# A nanobody against a PIN domain nuclease

The starting design is a 112-residue nanobody that lays its CDR2, CDR3 and framework across helices and loops of a PIN domain nuclease, a toxin-antitoxin component from the Bacteroidota/Chlorobiota group.

Starting nanobody: EVQLVESGGGLVQAGGSLRLSCVASGITLGLVIMAWYRQPPGNERDWVATISRRTTFYADSVKGRFTVSRDNAKNTLYLQMNSLEPEDTATYYCWDVSDQIWGQGTLVTVSS

Target: MPFLLDTHTFIWFINGDPNLPKGVIKEIQSLKNQCFISIASIWEIAIKSKLGKLSFSGGFDKLEEFLTENQIEILPITFNHIQTLNELDFQHRDPFDRILIAQGISEKITILTMDQNFKLYNVTVLW

The predicted pose of the binder on its target:
């Protein structure tokens, strides 16, 4: 089953945050599932790292190896994703969340997210 | 049954070093994601470091000073702590991220 991690879920996975539910960890680590992280989430992490809002050192250059070790693929942004984004209502304003929602809708991928605002859109979420 | 037992804590002068150990039973450490957390007195647990097979991540507060590693033959996780500061005073826990199991903790006190 394909899953798309939101940025917070991915950061919590990296630091092993206890707030990440055991069931979500199980889905991410299951060989039956294909897990993705959006290139937009990588971009958001780069911004947070530069702004000093990301609490790990030297980690950005290690993300690619971590993704490989955990069988998480990068999901690129396509023109179709942008078309879907352009049709979304402005029910909330975070541009990174909005592109993740658009990718989830367009690719019919379930998003692993705690954020209840994702449920306002026509996308499947799991937590 | 998974059990994690930390050791190696103690009292150390600022600028000193300590090596913490976390011995695991009921799991194979090399197959799970492991982390170190710490709880300063009167505060919540803070993330310190993660190890995933060979990939490691560190909190900015410990960058360049702490090193996480493991010895799979001994099923043991390590935290090498150098250049210790009074702000590093905390109870240190190993955390099995995959199974969500905490160790019992080991106290580190760094005096000025």
């Amino acid at each position: 089953m394909p899953f798309l991690l939101d940025t917070h879920t991915f950061i919590w996975f990296i630091n092993g945050d206890p707030n990440l539910p055991k069931g979500v960890i199980k889905e991410i680590q299951s060989l039956k599932n294909q897990c993705f992280i959006s290139i937009a989430s990588i971009w958001e992490i780069a911004i947070k790292s530069k702004l000093g809002k990301l609490s790990f050192s030297g980690g950005f250059d290690k993300l690619e190896e971590f993704l490989t070790e955990n069988q998480i693929e990068i999901l690129p942004i396509t023109f179709n994703h942008i078309q879907t984004l352009n049709e979304l209502d402005f029910q909330h304003r975070d541009p990174f969340d909005r592109i993740l929602i658009a990718q989830g809708i367009s690719e019919k991928i379930t998003i692993l997210t705690m954020d209840q605002n994702f449920k306002l859109y026509n996308v499947t979420v799991l937590w | 049954e998974v059990q994690l037992v930390e050791s190696g804590g103690g009292l150390v002068q600022a600028g000193g070093s300590l090596r913490l150990s976390c011995v695991a039973s009921g799991i194979t450490l090399g197959l799970v994601i492991m982390a170190w957390y710490r709880q300063p007195p009167g505060n919540e647990r803070d993330w310190v470091a993660t190890i995933s097979r060979r990939t490691t991540f560190y909190a900015d507060s410990v960058k360049g000073r702490f090193t996480v590693s493991r010895d799979n033959a001994k099923n043991t996780l390590y935290l090498q702590m150098n250049s210790l500061e009074p702000e590093d005073t905390a109870t240190y826990y190993c955390w099995d991220v995959s199974d969500q199991i905490w160790g019992q903790g080991t106290l580190v006190t760094v005096s000025s």

All structures and binding effects here come from prediction, not measurement. Numbering runs sequentially along each chain, without an antibody numbering scheme.

In CDR2, binder Phe57 nestles among target Ile14, Phe56, Gly59, Lys62, Leu63 and Phe66, while binder residues 52 to 55 meet the helix bearing target Glu69 and Asn70. Framework Tyr37 and Trp47 hydrogen-bond to the backbone of target Asn15, and CDR3 reaches from target Gly16 to Gln29. Each variant carries nanobody replacements made on the best design so far, called the reference.

## CDR1 and the hydrophobic patch

What follows from changing valine 32 to tyrosine and phenylalanine 57 to methionine? Binder Val32 has no steady partner, whereas Phe57 covers the patch around target Ile14 and Phe56.

The modelled interaction gets much weaker. Binder Met57 misses target Gly59, Leu63 and Phe66, and the tyrosine adds no lasting contact. Lost packing is the likely cost, though neither replacement is tested alone.

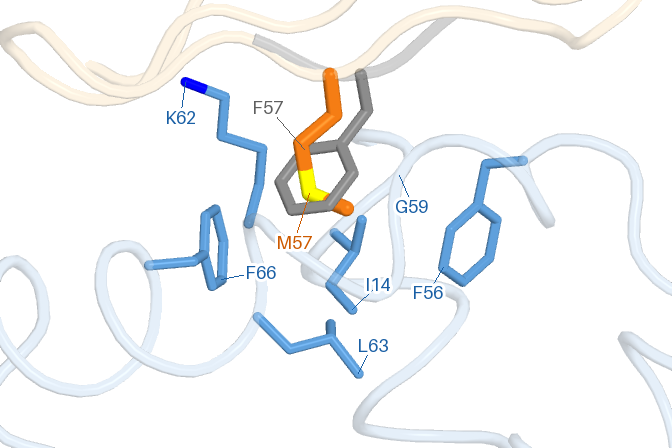
Phenylalanine 57 to methionine near target Ile14, Phe56 and Phe66, with the old side chain gray, the new one orange and target residues blue. Here and below, any dashes link polar atoms that lie close in one sampled model; a bond that most other predictions lack is treated as absent in the text.

What if phenylalanine 57 to methionine comes with glycine 30 to serine, isoleucine 33 to tyrosine and aspartate 99 to asparagine? Binder Ile33 rests on target Phe13, binder Asp99 grazes target Lys22, and the glycine has no steady contact.

This gives a stronger modelled interaction, and all four replacements enter the reference. Binder Tyr33 packs against target Phe13 and Phe66 and hydrogen-bonds to the backbone of target Phe13 and Ile14. The methionine also reaches target Phe66. Broader coverage of the aromatic surface may compensate for the ring removed at position 57.

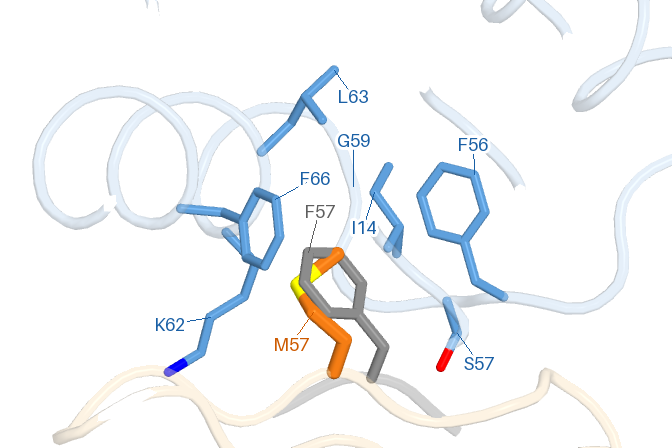
Phenylalanine 57 to methionine among target Ile14, Phe56, Lys62 and Phe66.

## CDR2 along the helix

How does the design respond to arginine 54 to lysine, threonine 55 to leucine, valine 97 to isoleucine and asparagine 99 to serine? Binder Thr55 and the Arg54 backbone hydrogen-bond to target Glu69. The valine touches target Gly16, and the asparagine brushes target Lys22.

The modelled interaction becomes far weaker. No reliable pose emerges, so contacts cannot explain the loss, although leucine lacks the hydroxyl that threonine offers the glutamate.

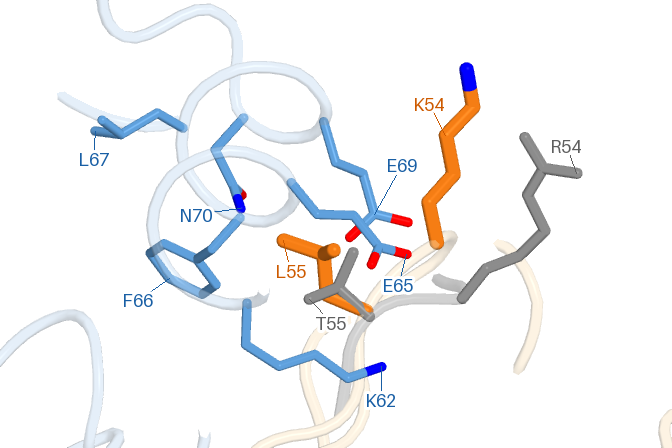
Threonine 55 to leucine and arginine 54 to lysine, overlaid on the reference pose near target Glu65, Phe66 and Glu69.

What comes of tyrosine 33 to phenylalanine, arginine 53 to phenylalanine, tyrosine 58 to arginine and serine 98 to glycine? In order, the old residues bond to the target backbone, lean on target Glu69, skim target Ser55 and Phe56, and bond to target Gln29.

A much weaker modelled interaction results, with the binder's placement uncertain. Removing hydrogen-bonding hydroxyls and a positive charge beside a glutamate could each contribute.

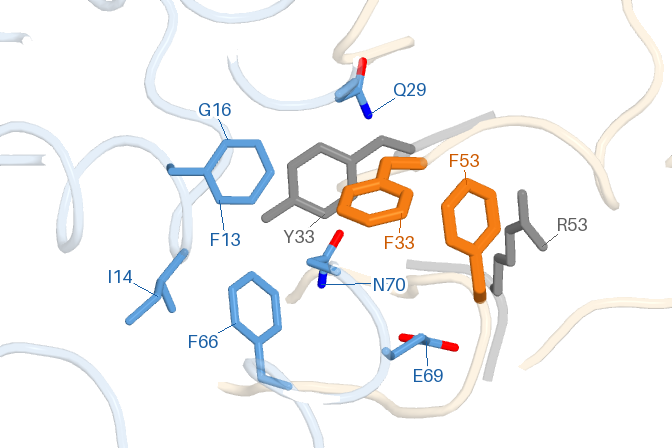
Tyrosine 33 and arginine 53 to phenylalanine, overlaid on the reference pose near target Phe13, Phe66 and Glu69.

What about arginine 53 to glycine with threonine 55 to asparagine? Both old residues contact target Glu69, and the threonine also lies against target Glu65 and Phe66.

The modelled interaction weakens sharply. Binder Gly53 hardly reaches the glutamate, and binder Asn55 packs against it but bonds to the backbone of target Lys62. Binder Tyr33 also loses target Ile14 and Phe66, suggesting that the disturbance spreads beyond CDR2.

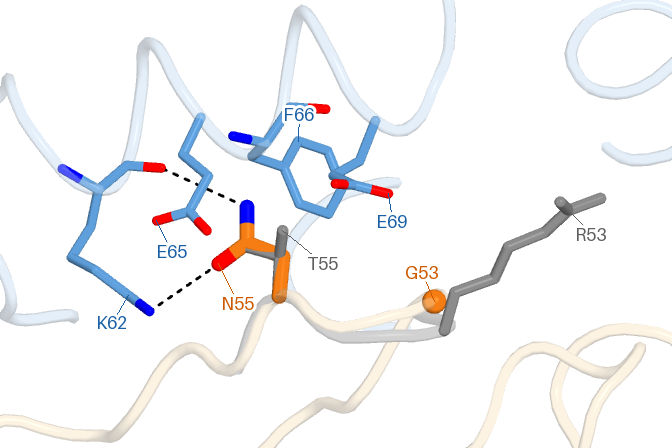
Threonine 55 to asparagine and arginine 53 to glycine beside target Lys62, Glu65, Phe66 and Glu69.

What is the effect of serine 52 to tyrosine, tyrosine 58 to valine, tryptophan 95 to threonine and asparagine 99 to tryptophan? The serine touches target Phe66 and bonds to Asn70, while the old tryptophan covers target Pro18 and bonds to the Gly16 backbone. The others make glancing contacts.

The modelled interaction is far weaker, and the pose is unresolved. Crowding at binder position 52 and lost packing at 95 are plausible causes.

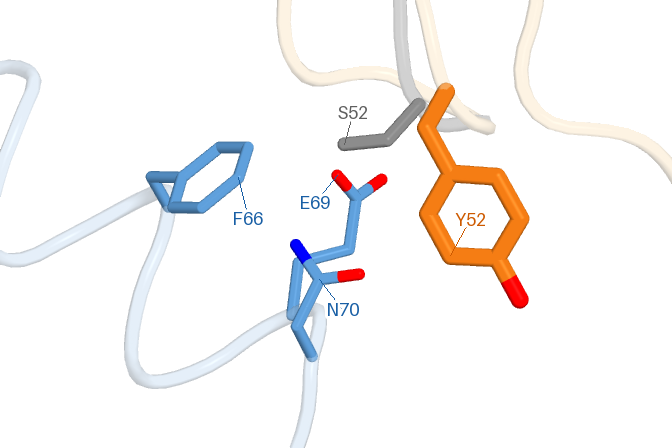
Serine 52 to tyrosine, overlaid on the reference pose near target Phe66, Glu69 and Asn70.

## Where CDR1 meets CDR2

How do tyrosine 33 to methionine and tyrosine 58 to leucine fare? Binder Tyr33 combines aromatic packing with bonds to the target backbone, while binder Tyr58 only skims the target.

The modelled interaction is essentially unchanged, and the reference stays. Binder Met33 packs against target Phe13, Ile14 and Phe66 without hydrogen bonds, and the leucine remains peripheral. A flexible hydrophobic side chain can apparently stand in for tyrosine here.

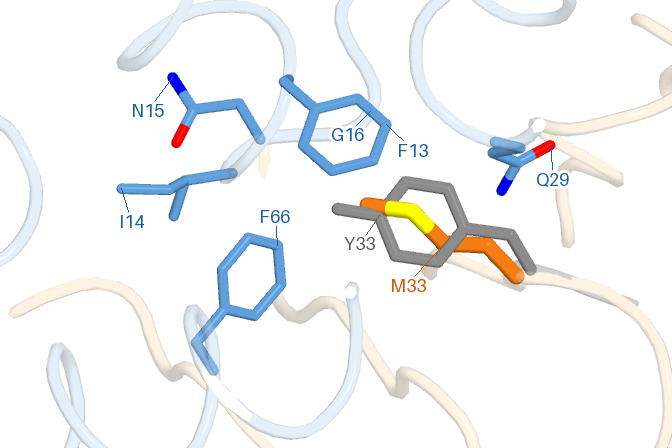
Tyrosine 33 to methionine beside target Phe13, Ile14 and Phe66.

What happens with valine 32 to tyrosine and arginine 54 to serine? The valine has no lasting contact, and the arginine bonds to target Glu69 through its backbone.

The modelled interaction gets stronger, making this variant the reference. Binder Ser54 bonds to target Glu69 through its hydroxyl, a good partner for a carboxylate. Binder Tyr32 finds no steady partner, but neighboring Tyr33 trades target Ile14 and Phe66 for Gly16 and Ile25. Binder Arg53 gains target Asn70, while binder Thr55 loses its backbone bond to the glutamate. Either the serine's bond or this resettling could explain the gain.

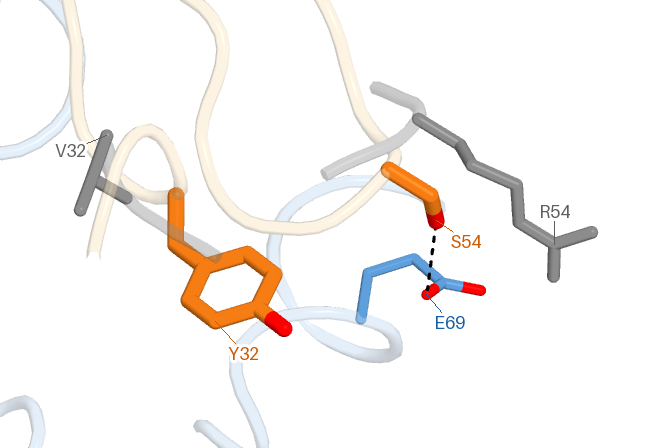
Arginine 54 to serine and valine 32 to tyrosine, with target Glu69.

## CDR3 and the central contacts

Where do serine 52 to leucine, threonine 55 to asparagine, serine 98 to arginine and glutamine 100 to tyrosine lead? The serines bond to target Asn70 and Gln29 respectively, and the threonine lies along the helix. The glutamine touches target Lys22 and bonds to the target Leu20 backbone.

They make the modelled interaction much weaker and leave no dependable pose. Larger side chains may fit poorly where small polar ones sit.

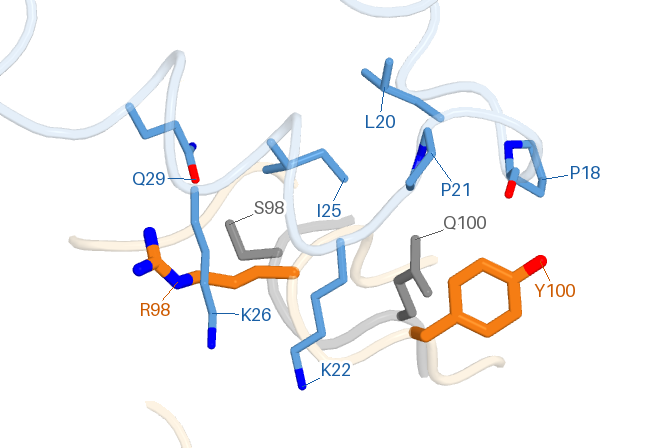
Glutamine 100 to tyrosine and serine 98 to arginine, overlaid on the reference pose near target Leu20, Lys22 and Gln29.

What results from tyrosine 33 to asparagine, threonine 50 to asparagine, serine 52 to alanine and methionine 57 to arginine? The first two bond to the target backbone from Phe13 to Asn15, the serine bonds to target Asn70, and the methionine covers the hydrophobic patch.

The modelled interaction weakens greatly, and the binder cannot be placed reliably. A charge on that patch is probably costly, though the other replacements could matter as much.

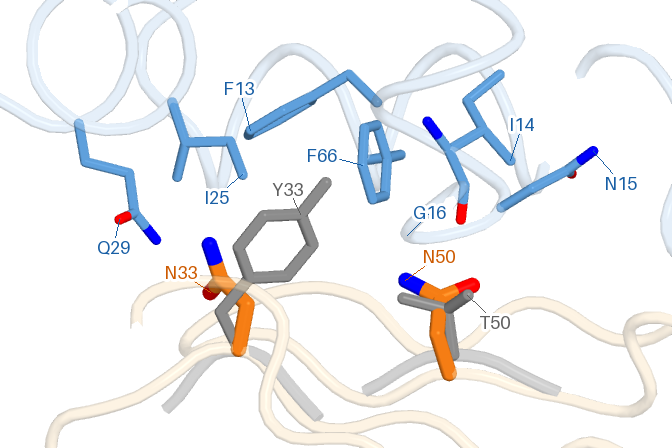
Tyrosine 33 and threonine 50 to asparagine, overlaid on the reference pose near target Phe13, Ile14 and Asn15.

How about serine 54 to tyrosine, tyrosine 58 to histidine, alanine 59 to phenylalanine and serine 98 to histidine? The serines bond to target Glu69 and Gln29 respectively, and the others graze target Ser55.

Here the modelled interaction is much weaker. Binder His98 keeps the bond to target Gln29, and binder Tyr54 bonds to target Glu69 through its backbone. However, binder Ser52 leaves target Phe66 and Asn70 for Glu69, and binder Trp47 loses its bond to target Asn15. The added bulk may displace CDR2.

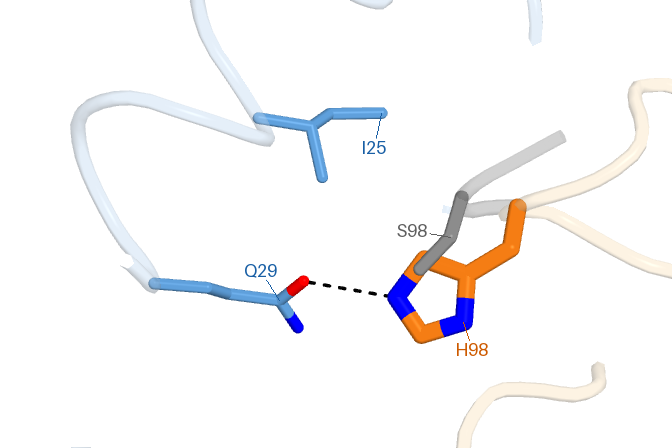
Serine 98 to histidine beside target Ile25 and Gln29.

What do tyrosine 33 to glutamine and threonine 56 to isoleucine do? The tyrosine now packs against target Phe13, Gly16, Ile25 and Gln29, while the threonine scarcely meets target Lys62.

The pair leaves the modelled interaction far weaker. Binder Gln33 bonds to the backbone of target Phe13 and Ile14 but loses the ring's packing, and the isoleucine stays marginal. Hydrogen bonds alone seem insufficient at position 33.

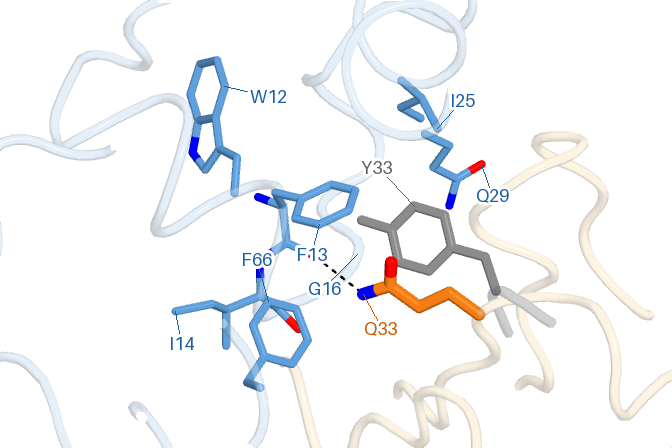
Tyrosine 33 to glutamine among target Phe13, Ile14, Gly16, Ile25 and Gln29.

## The polar end of the helix

What follows arginine 53 to tryptophan and threonine 56 to serine? The arginine bonds to the target Glu69 backbone and rests on target Asn70, and the threonine brushes target Lys62.

The modelled interaction gets much weaker, without a trustworthy pose. A rigid indole may be a poor substitute for a flexible, charged side chain here.

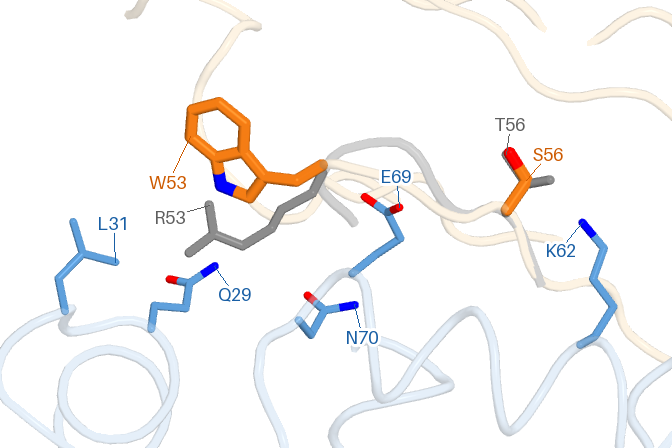
Arginine 53 to tryptophan and threonine 56 to serine, overlaid on the reference pose near target Lys62, Glu69 and Asn70.

How does a variant with tyrosine 33 to leucine, arginine 53 to histidine, threonine 55 to isoleucine and serine 98 to arginine compare? The tyrosine and serine bond to target Phe13 and Gln29 respectively, and the others contact the helix around target Glu69.

Its modelled interaction is far weaker. Each new side chain packs against the target, but the hydrogen bonds from binder positions 33, 53 and 98 disappear. Their combined loss may be responsible.

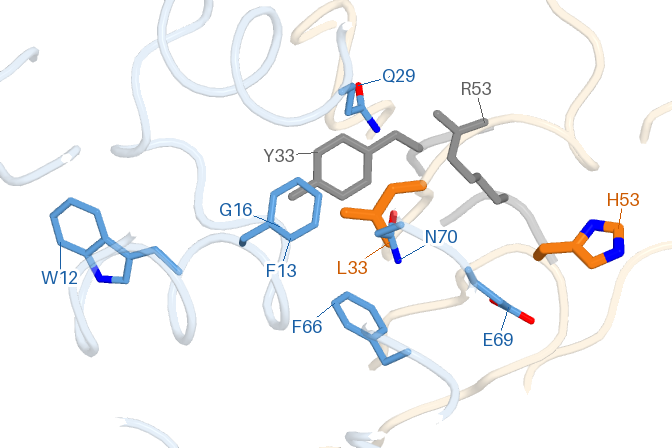
Tyrosine 33 to leucine and arginine 53 to histidine near target Phe13, Phe66 and Glu69.

And serine 52 to glutamine with asparagine 99 to glutamine? The serine touches target Phe66 and bonds to Asn70, while the asparagine grazes target Lys22.

The modelled interaction gets weaker. Binder Gln52 keeps those contacts and adds target Phe13, but binder Met57 loses target Phe66, binder Arg53 loses target Asn70, and binder Ser98 loses its hydrogen bond. The longer side chain may push other contacts apart.

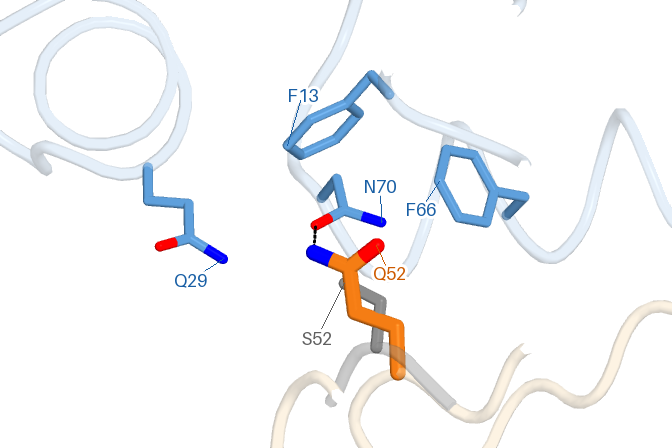
Serine 52 to glutamine beside target Phe13, Phe66 and Asn70.

## CDR2 and its flanks

What comes of threonine 50 to serine and serine 98 to alanine? The threonine packs against target Ile14 and bonds to the target backbone there and at Asn15. The old serine bonds to target Gln29.

The modelled interaction turns much weaker. Binder Ser50 holds no steady contact, and the binder Ala98 backbone bonds to target Lys108, outside the usual site. These small truncations appear to let the binder shift.

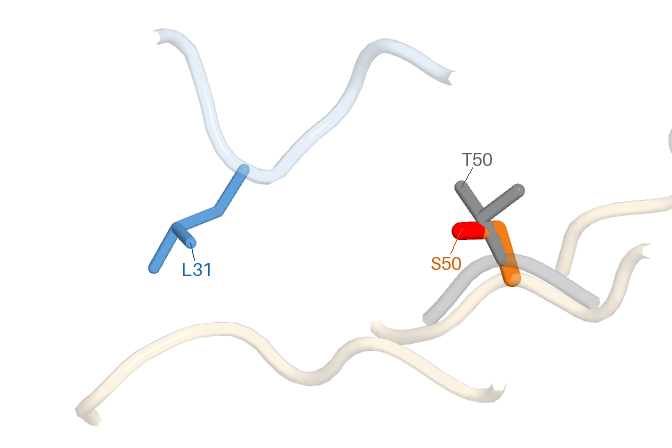
Threonine 50 to serine, with the reference binder laid onto the variant's pose and target Leu31 drawn.

What happens with serine 52 to asparagine and arginine 53 to tyrosine? Both old residues contact target Asn70, and the arginine bonds to the target Glu69 backbone.

A weaker modelled interaction follows. Binder Asn52 preserves the serine's contacts, but binder Tyr53 only skims the helix, and binder Met57 loses target Phe66. Either loss could account for the decline.

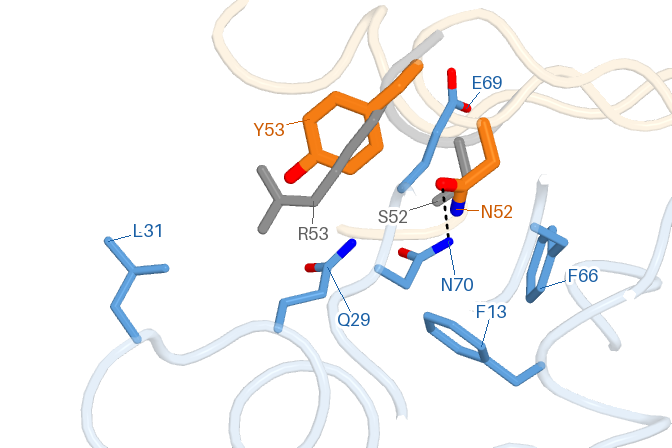
Serine 52 to asparagine and arginine 53 to tyrosine near target Phe66, Glu69 and Asn70.

How do leucine 31 to methionine and alanine 59 to glutamine fare? The leucine has no steady partner, and the alanine grazes target Ser55.

The modelled interaction grows stronger, and both replacements are kept. Neither gains a contact, and binder Met57 loses target Lys62, so the contacts do not explain the improvement.

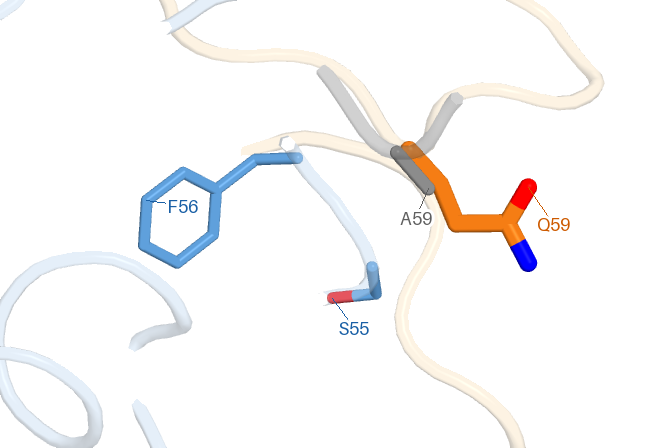
Alanine 59 to glutamine beside target Ser55 and Phe56.

## The whole interface

This last variant is the best overall, with a confidently predicted interface and a far stronger modelled interaction than the start. Its new residues are Ser30, Met31, Tyr32, Tyr33, Ser54, Met57, Gln59 and Asn99.

Final nanobody: EVQLVESGGGLVQAGGSLRLSCVASGITLSMYYMAWYRQPPGNERDWVATISRSTTMYQDSVKGRFTVSRDNAKNTLYLQMNSLEPEDTATYYCWDVSNQIWGQGTLVTVSS

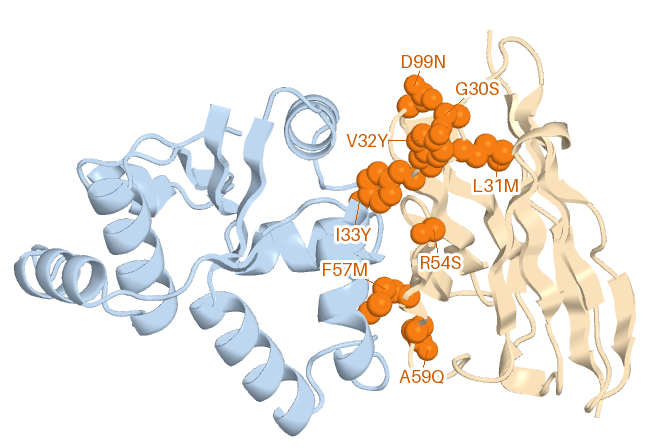
The final complex, with the target pale blue, the binder pale orange and side chains that differ from the start as orange spheres.

The predictions favor a binder that covers target Phe13, Ile14, Phe56 and Phe66 while hydrogen-bonding to the nearby backbone. Tyrosine at binder position 33 does both, although methionine appears tolerated in an earlier reference. Position 57 seems to want a hydrophobic side chain, with no evidence that methionine itself beats phenylalanine. Binder Tyr37, Trp47, Thr50 and Trp95 hold the target backbone from Ile14 to Gly16, and binder Asp60 holds the loop around target Ser57, though positions 37, 47 and 60 are never varied.

Along the helix bearing target Glu69 and Asn70, the favored binder has small hydroxyl side chains at 52, 54 and 55 and arginine at 53. Binder Ser98 similarly suits target Gln29.

Because every variant combines replacements, these preferences are inferences. On that basis, the predictions favor keeping threonine at 50 and 55 and avoiding bulk at 52 and 98, aromatic rings or glycine at 53, polar amides at 33 and charge at 57.